# Changing a nanobody against the Holliday junction nuclease RuvC

The target is RuvC from Bacillales, possibly a single domain of it: MPRYVGIDPSTKTGFVVLDEDGEVWEARELEGLGENPERMHYLICQVGELIQPGDRVAIEGFGFASQRGFELGGIGWGIRLNLYARDIRYTEIAPSQLKKFTGAGGTAAKEVVAVETYKRWGFQHKSNNVTDAFVLAQIVRAMHEPVKLIKVQQEVIQKLRG

The starting nanobody, numbered sequentially along its chain: QVQLQESGGGLVQAGGSLRVSCAASGRISYFAAIAWFRQAPGKEREFLAAMFITGRTEYGDSVRGRFTISRDYAKNSVDLQLDGLRPEDTAVYYCAAQFMYSNSLGEGAFDYWGQGTQVTVSS

Structure prediction before any mutation:
């Protein structure tokens, strides 16, 4: 079974796995344990353990503000470096691309993104990080499966392909 | 240098049981995985069992159903319960730790090693 994995790095990291048909197999919010640096290491190792070789992975790219947050930057790079060391490729997806793929505007508020995600896929979750991870997984799935896309989604996929 | 210490080895009769323990100089929650290996004279080092940071376990085929790995945060140890011991289980038993999660459970995927504890099973 192909696995399409979406990761929204955060102190409460969103993690979603979809199959080739877009059915949700995992949708969870992951946290660290204890205090830093142990807390960050625990979180990064959890994410790494849940990702399998051969997974098609999408990770939300750093936003402007998130690069100024040392903890978020550390979590984000820790996950990426673990995948890099394991030869697991991943797709970077800008926050605006994530938002556009839902059908919302590229600067849309989180509440609009959640509403559009529900309208489009019937998916909802109490965690915005899990909702974002779900959309990321849908994007990477759309890069590899024959998914019917609206025009704005096609534009997002075309730009990610190069 | 390795900062893992095995204990609990010794001499035991065939069919007997033994518990080996691995203590780490730092918290065991610092490692993505802690595993047990063994090496008999003239043989390659053999994977026995692993305990991952999430609590997931893996076992080598030769010991599945006879050996049980467990983790105790209060004692800061990862233990291997050795049941139904046979003379061919005679070996040096090693604790190993993997700092960052890897795709592999081969010995090369482990960053830290203990000095080992001898387990001898008499007939």
């Amino acid at each position: 079974m192909p696995r399409y994995v979406g990761i929204d790095p955060s102190t409460k990291t969103g993690f979603v796995v979809l199959d080739e048909d877009g059915e949700v197999w995992e949708a969870r919010e992951l946290e660290g344990l204890g205090e830093n640096p142990e807390r960050m290491h625990y979180l990064i190792c959890q994410v790494g353990e849940l990702i399998q070789p051969g997974d098609r992975v999408a990770i939300e790219g750093f936003g402007f503000a998130s690069q100024r947050g040392f903890e978020l930057g550390g979590i984000g790079w820790g996950i990426r470096l673990n995948l890099y060391a394991r030869d697991i490729r991943y797709t970077e997806i800008a926050p605006s691309q994530l938002k556009k793929f839902t059908g919302a505007g590229g600067t849309a508020a989180k509440e609009v993104v959640a509403v559009e995600t529900y309208k489009r896929w019937g998916f909802q979750h109490k965690s915005n990080n899990v909702t974002d991870a779900f959309v990321l997984a849908q994007i990477v799935r759309a890069m590899h499966e024959p998914v019917k896309l609206i025009k704005v989604q096609q534009e997002v996929i075309q730009k990610l392909r190069g | 240098q390795v900062q893992l210490q095995e204990s609990g080895g010794g001499l035991v009769q065939a069919g007997g049981s033994l518990r080996v323990s691995c203590a780490a100089s730092g918290r065991i929650s610092y490692f993505a995985a802690i595993a047990w290996f063994r090496q008999a004279p003239g043989k390659e080092r053999e994977f026995l069992a692993a305990m991952f940071i999430t609590g997931r376990t893996e076992y080598g085929d030769s010991v599945r159903g006879r050996f049980t790995i467990s983790r105790d945060y209060a004692k800061n140890s990862v233990d291997l319960q050795l049941d139904g011991l046979r003379p061919e289980d005679t070996a040096v038993y090693y604790c190993a730790a993997q700092f960052m999660y890897s795709n592999s459970l081969g010995e090369g995927a482990f960053d830290y090693w203990g000095q080992g504890t001898q387990v001898t099973v008499s007939s």

Every structure and effect on binding described here is a model's prediction, plausible at best, and none has been measured.

Round 1. What does Asn103Tyr do in the nanobody's CDR3? Result: The change is predicted to be neutral. Asn103 lies against the target's Pro53 and Arg86 and hydrogen-bonds to Arg86, including its backbone. Tyrosine keeps both neighbors but loses the hydrogen bonds, and the binder's Ile53 loses touch with target Cys45. The ring's broader surface may make up for these losses. The parent sequence, meaning the best design so far and the basis of each new variant, remains the starting nanobody.

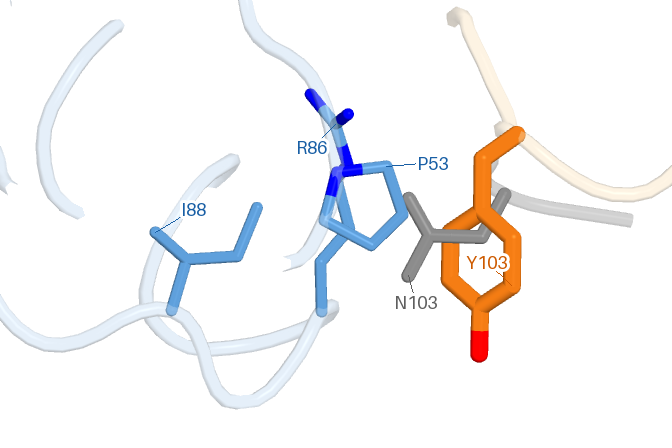
Asn103Tyr near Pro53, Arg86 and Ile88, with the old side chain in gray, the new one in orange and the target's residues in blue. These views use one predicted model apiece and draw its polar contacts as dashes; the discussion ignores those that don't recur across predictions.

Round 2. How does Ser102Asp, next door in CDR3, fare? Result: It makes no appreciable difference in silico and is not kept. Ser102 only grazes the target's Arg86, and aspartate finds no lasting partner. A nearby positive charge seems to offer little unless the acid is placed to reach it.

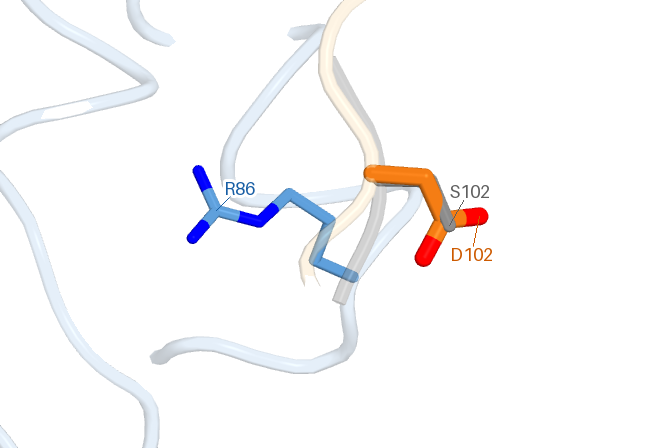
Ser102Asp beside the target's Arg86.

Round 3. What follows from combining Phe52Arg in CDR2 with Asn103Met in CDR3? Result: The pair is computed to be unfavorable and is dropped. In the parent, Phe52 rests against target Glu49, while Asn103 hydrogen-bonds to Arg86. Arginine could in principle pair with the glutamate, whereas methionine cannot reproduce asparagine's polar bonds. The variant cannot be placed reliably on the target, however, so its contacts are unknown and neither change can be singled out.

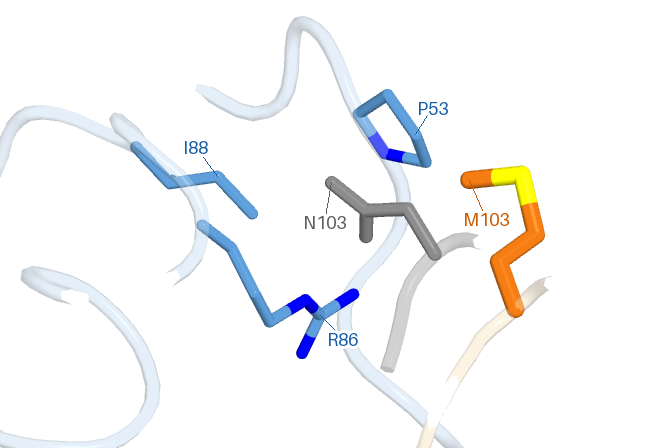
Asn103Met with the target's Pro53, Arg86 and Ile88.

Round 4. What is the effect of Thr54Ser in CDR2? Result: This is a predicted loss, and threonine stays. Thr54 sits against the target's Gln46 and Glu49 and hydrogen-bonds to the latter. Serine retains the hydroxyl but lacks the methyl group, which may fill space and help orient that bond. This is only an inference, since the variant's binding position is uncertain.

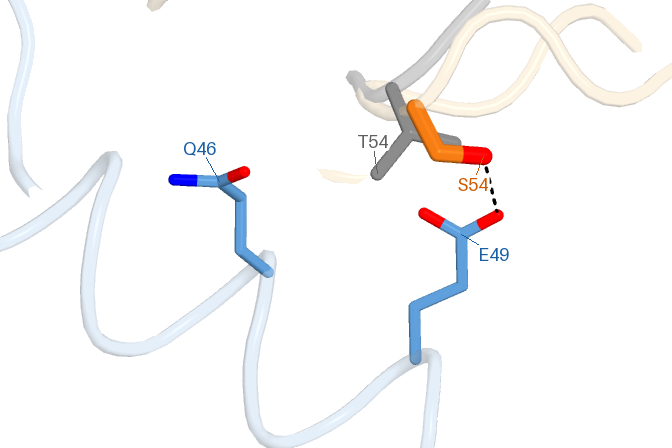
Thr54Ser with the target's Gln46 and Glu49.

Round 5. What happens with Ala32Arg in CDR1? Result: The variant underperforms in silico and is set aside. Ala32 puts its small methyl group against Cys45 on a target helix. With arginine, no dependable arrangement of the complex emerges. A long, charged side chain probably fits this close approach poorly.

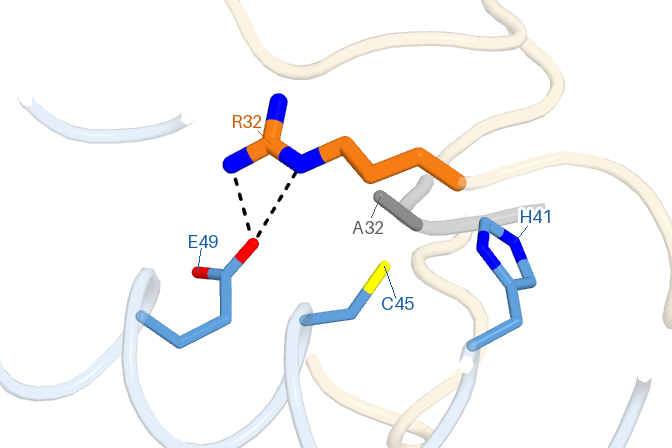
Ala32Arg near the target's His41, Cys45 and Glu49.

Round 6. How does Met100Trp in CDR3 compare with the parent? Result: It brings a large predicted gain. Met100 merely brushes the target's His41, Ile44, Cys45 and Asn82, whereas tryptophan settles firmly against His41, Ile44 and Cys45. Its broad, rigid ring probably covers this partly nonpolar stretch of helix better than a thin, flexible chain can. Trp100 becomes part of the parent sequence.

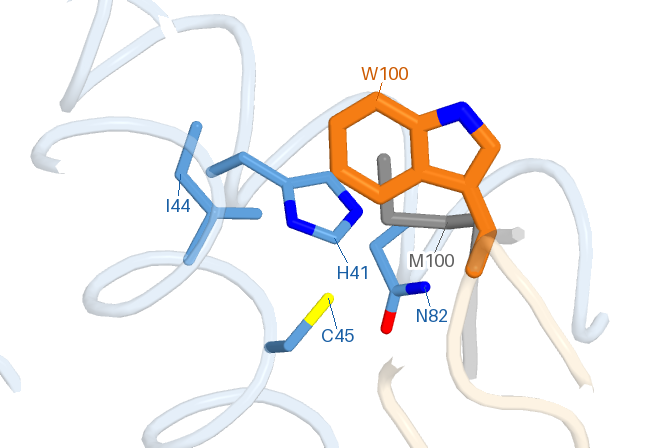
Met100Trp among the target's His41, Ile44, Cys45 and Asn82.

Round 7. What do Ser29Asp in CDR1 and Ile53Thr in CDR2 do together? Result: They are predicted to be deleterious, and neither is kept. Asp29 retains serine's contact with target Tyr42 and also reaches Leu33. In this parent, Ile53 touches Tyr42, Cys45 and Gln46 and forms a backbone hydrogen bond to Glu49, but threonine holds only Tyr42. That shrunken hydrophobic footprint is a plausible cause, though placing an acid near the target's Glu38 may also cost something.

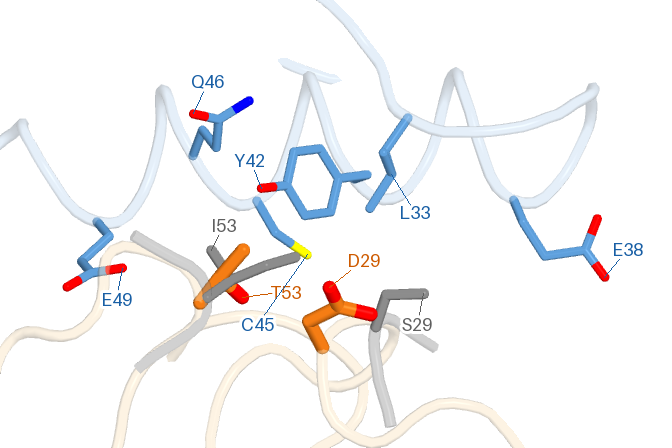
Ile53Thr and Ser29Asp with the target's Leu33, Glu38, Tyr42, Cys45, Gln46 and Glu49.

Round 8. What comes of Asn103Arg? Result: The change is computed to be strongly unfavorable, so the parent stands. Asn103 touches and hydrogen-bonds to the target's Arg86, while the arginine variant has no trustworthy placement. Repulsion between neighboring positive charges is a likely explanation, perhaps compounded by the longer chain.

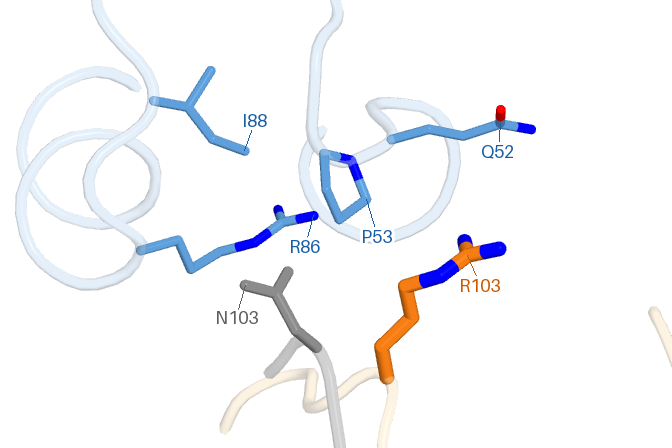
Asn103Arg near the target's Gln52, Pro53, Arg86 and Ile88.

Round 9. How does the design respond to Ser29Arg with Arg56Lys in CDR2? Result: The combination is predicted to be neutral and is not adopted. Position 29 trades target Tyr42 for Leu33. Arg56 forms a salt bridge with target Glu49, which lysine hardly reaches despite carrying the same charge. Either that bridge is dispensable here or Arg29 compensates for it, and the paired changes cannot tell us which.

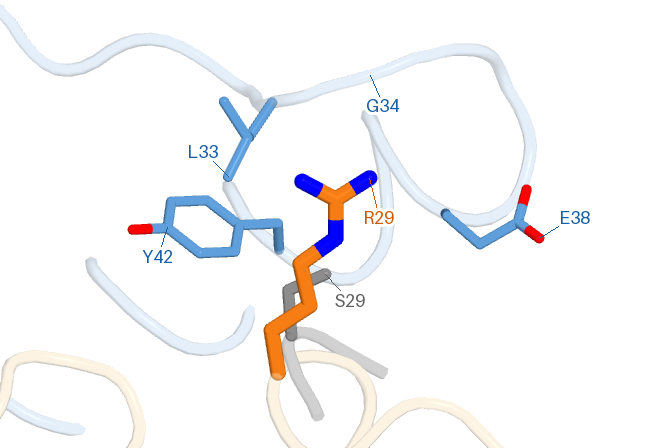
Ser29Arg with the target's Leu33, Gly34, Glu38 and Tyr42.

Round 10. What about Ser29Leu with Arg56Asn? Result: The pair gives a large predicted loss and is discarded. The parent has Ser29 against target Tyr42 and Arg56 paired with Glu49, but the variant's contacts are too uncertain to read. Asparagine removes both charge and reach at 56, and branched leucine may sit awkwardly at 29. Either could be responsible.

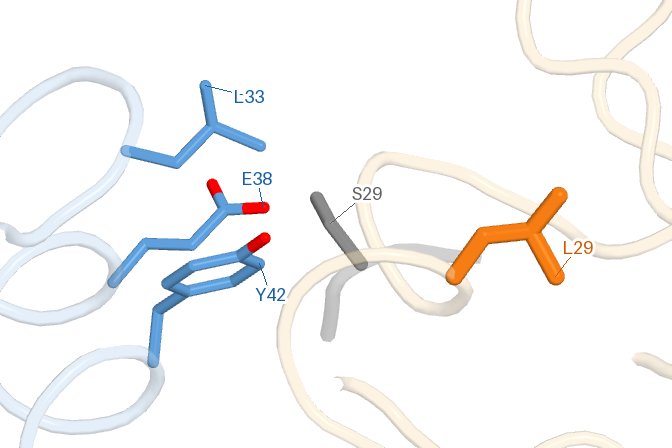
Ser29Leu, overlaid on the parent's pose, with the target's Leu33, Glu38 and Tyr42.

Round 11. How does Asn103Trp perform? Result: It underperforms the parent in silico, and asparagine stays. Tryptophan leans on the target's Pro53 but gives up both the contact and the hydrogen bond with Arg86. Tyrosine, which stayed against Arg86, was neutral in round 1, so losing that residue altogether may matter more than being aromatic.

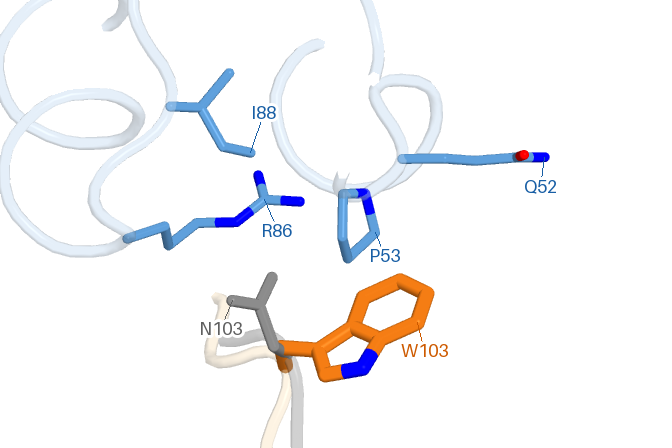
Asn103Trp near the target's Gln52, Pro53, Arg86 and Ile88.

Round 12. What does Asn103Asp do? Result: It is predicted to be highly beneficial. Asparagine's hydrogen bond to target Arg86 gives way to a salt bridge, and aspartate lies against both Arg86 and Pro53. The two side chains are nearly the same size, so the gain probably comes from the complementary charge. This fits the large predicted loss with arginine here and the absence of any gain with uncharged replacements. Asp103 joins Trp100 in the parent sequence.

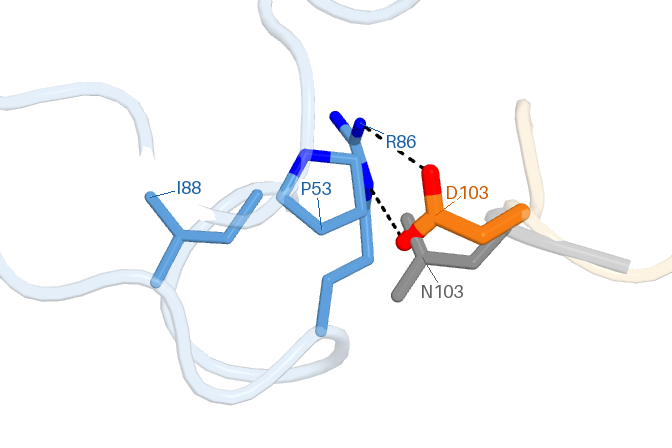
Asn103Asp with the target's Pro53, Arg86 and Ile88.

Round 13. What is the effect of Ser29Asn alone? Result: The computed outcome is essentially unchanged, and serine remains. In the current parent, Ser29 hydrogen-bonds to target Glu38 and touches Tyr42. Asparagine only skims Leu33 and Tyr42, and the binder's Arg27 also loses its salt bridge to Glu38. These polar links apparently contribute little overall.

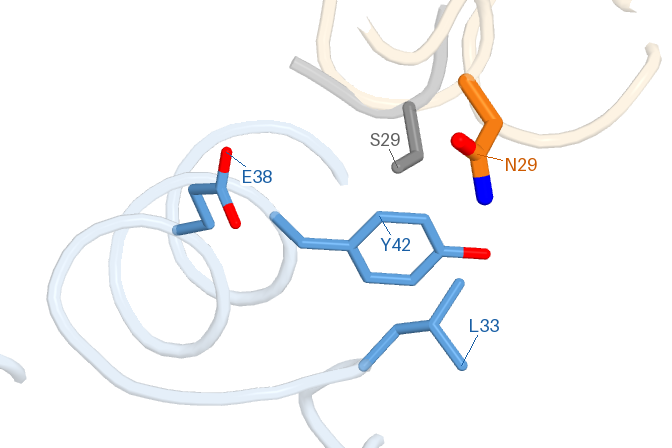
Ser29Asn with the target's Leu33, Glu38 and Tyr42.

Round 14. How does Ala32Arg fare in a parent carrying Trp100 and Asp103? Result: It is predicted to be strongly deleterious and is again left behind. Alanine's snug contact with target Cys45 becomes a glancing one with Cys45 and Glu49. Elsewhere, the binder's Ile53 leaves Gln46, and backbone hydrogen bonds vanish between Thr54 and target Glu49 and between Phe99 and target His41. With disruption spreading into CDR2 and CDR3, arginine seems to wedge the surfaces apart.

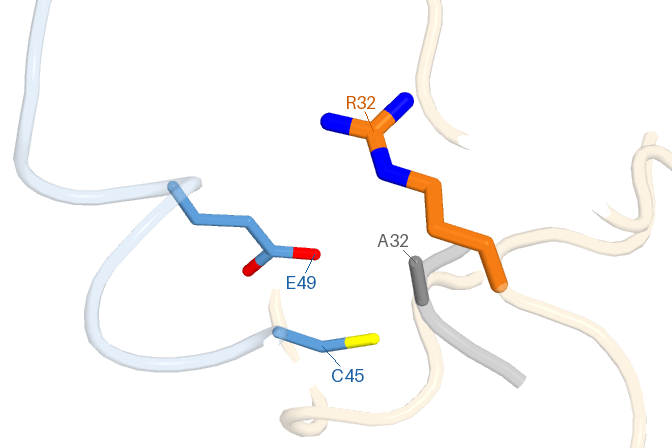
Ala32Arg beside the target's Cys45 and Glu49.

Round 15. What results from Tyr30Phe in CDR1 together with Trp100Met? Result: The pair is computed to be unfavorable, so the parent is retained. Phe30 preserves tyrosine's contact with target Glu38 and its backbone hydrogen bond to His41. Met100 touches His41 and Ile44 but lacks tryptophan's contact with Cys45. Since this reverses round 6, methionine is the likelier cause, although Tyr30Phe is not tested alone.

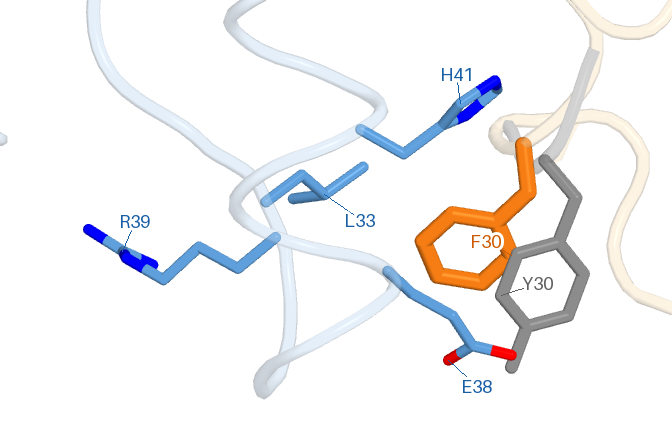
Tyr30Phe with the target's Leu33, Glu38, Arg39 and His41.

Round 16. What happens when Ser29Ala accompanies Tyr30Phe? Result: This variant outperforms the parent in silico, and both changes are kept. Ala29 rests against target Glu38, giving up serine's hydrogen bond to it and the contact with Tyr42. Phe30 loses the backbone hydrogen bond to His41 but now touches Leu33 and Tyr42 as well as Glu38. The loop seems to exchange polar bonds for better nonpolar contact. Phe30 made no such shift in round 15, so the changes may cooperate, and neither can take the credit alone.

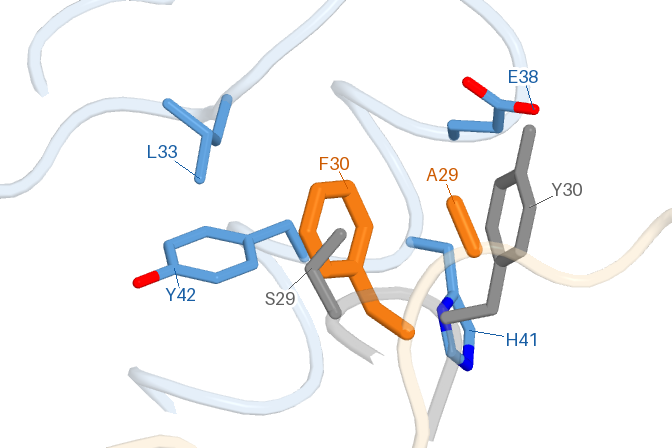
Tyr30Phe and Ser29Ala with the target's Leu33, Glu38, His41 and Tyr42.

The best design overall carries Ser29Ala, Tyr30Phe, Met100Trp and Asn103Asp. It far outperforms the starting nanobody in silico, and its interface is modelled with confidence.

Its sequence is: QVQLQESGGGLVQAGGSLRVSCAASGRIAFFAAIAWFRQAPGKEREFLAAMFITGRTEYGDSVRGRFTISRDYAKNSVDLQLDGLRPEDTAVYYCAAQFWYSDSLGEGAFDYWGQGTQVTVSS

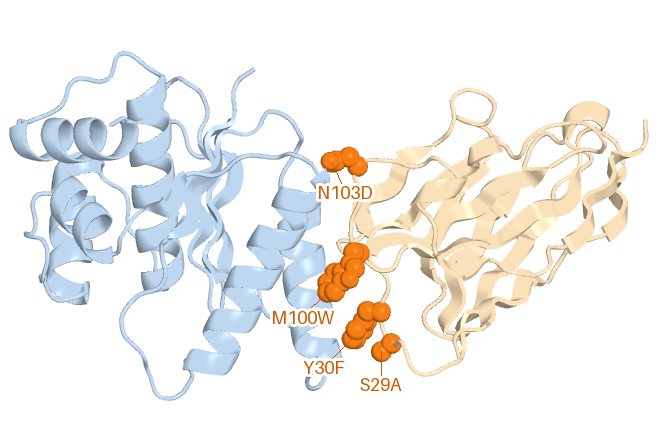
The whole final complex, with the target in pale blue, the binder in pale orange and the side chains that differ from the start as orange spheres.

What does this target want from a binder? The predictions favor close coverage of its helical surface from Glu38 to Glu49, plus a well-placed negative charge at Arg86. The clearest preferences are for a large aromatic side chain at binder position 100, against His41, Ile44 and Cys45, and a short acid at 103, paired with Arg86. Position 32 appears to need a small residue facing Cys45, and threonine is preferred to serine at 54, beside Gln46 and Glu49. Ala29 and Phe30 are favored as a pair around the target's Leu33, Glu38 and Tyr42.

Other binder residues support the modelled interface, with less evidence about alternatives. Hydrophobic Ile53 spans the target's Tyr42, Cys45 and Gln46, while aromatic Phe52 and positively charged Arg56 meet Glu49. Phe99 and Tyr101, never varied, lie against the target and make backbone hydrogen bonds to His41 and Asn82, respectively.

The predictions argue against arginine at 32, arginine or tryptophan at 103, methionine at 100 and serine at 54. Changes at 52, 53 and 56 are tested only in pairs and bring no predicted gain, so they call for caution. Opposite charge nearby is not enough by itself: the acid that is so strongly favored at 103 is predicted to do nothing at 102.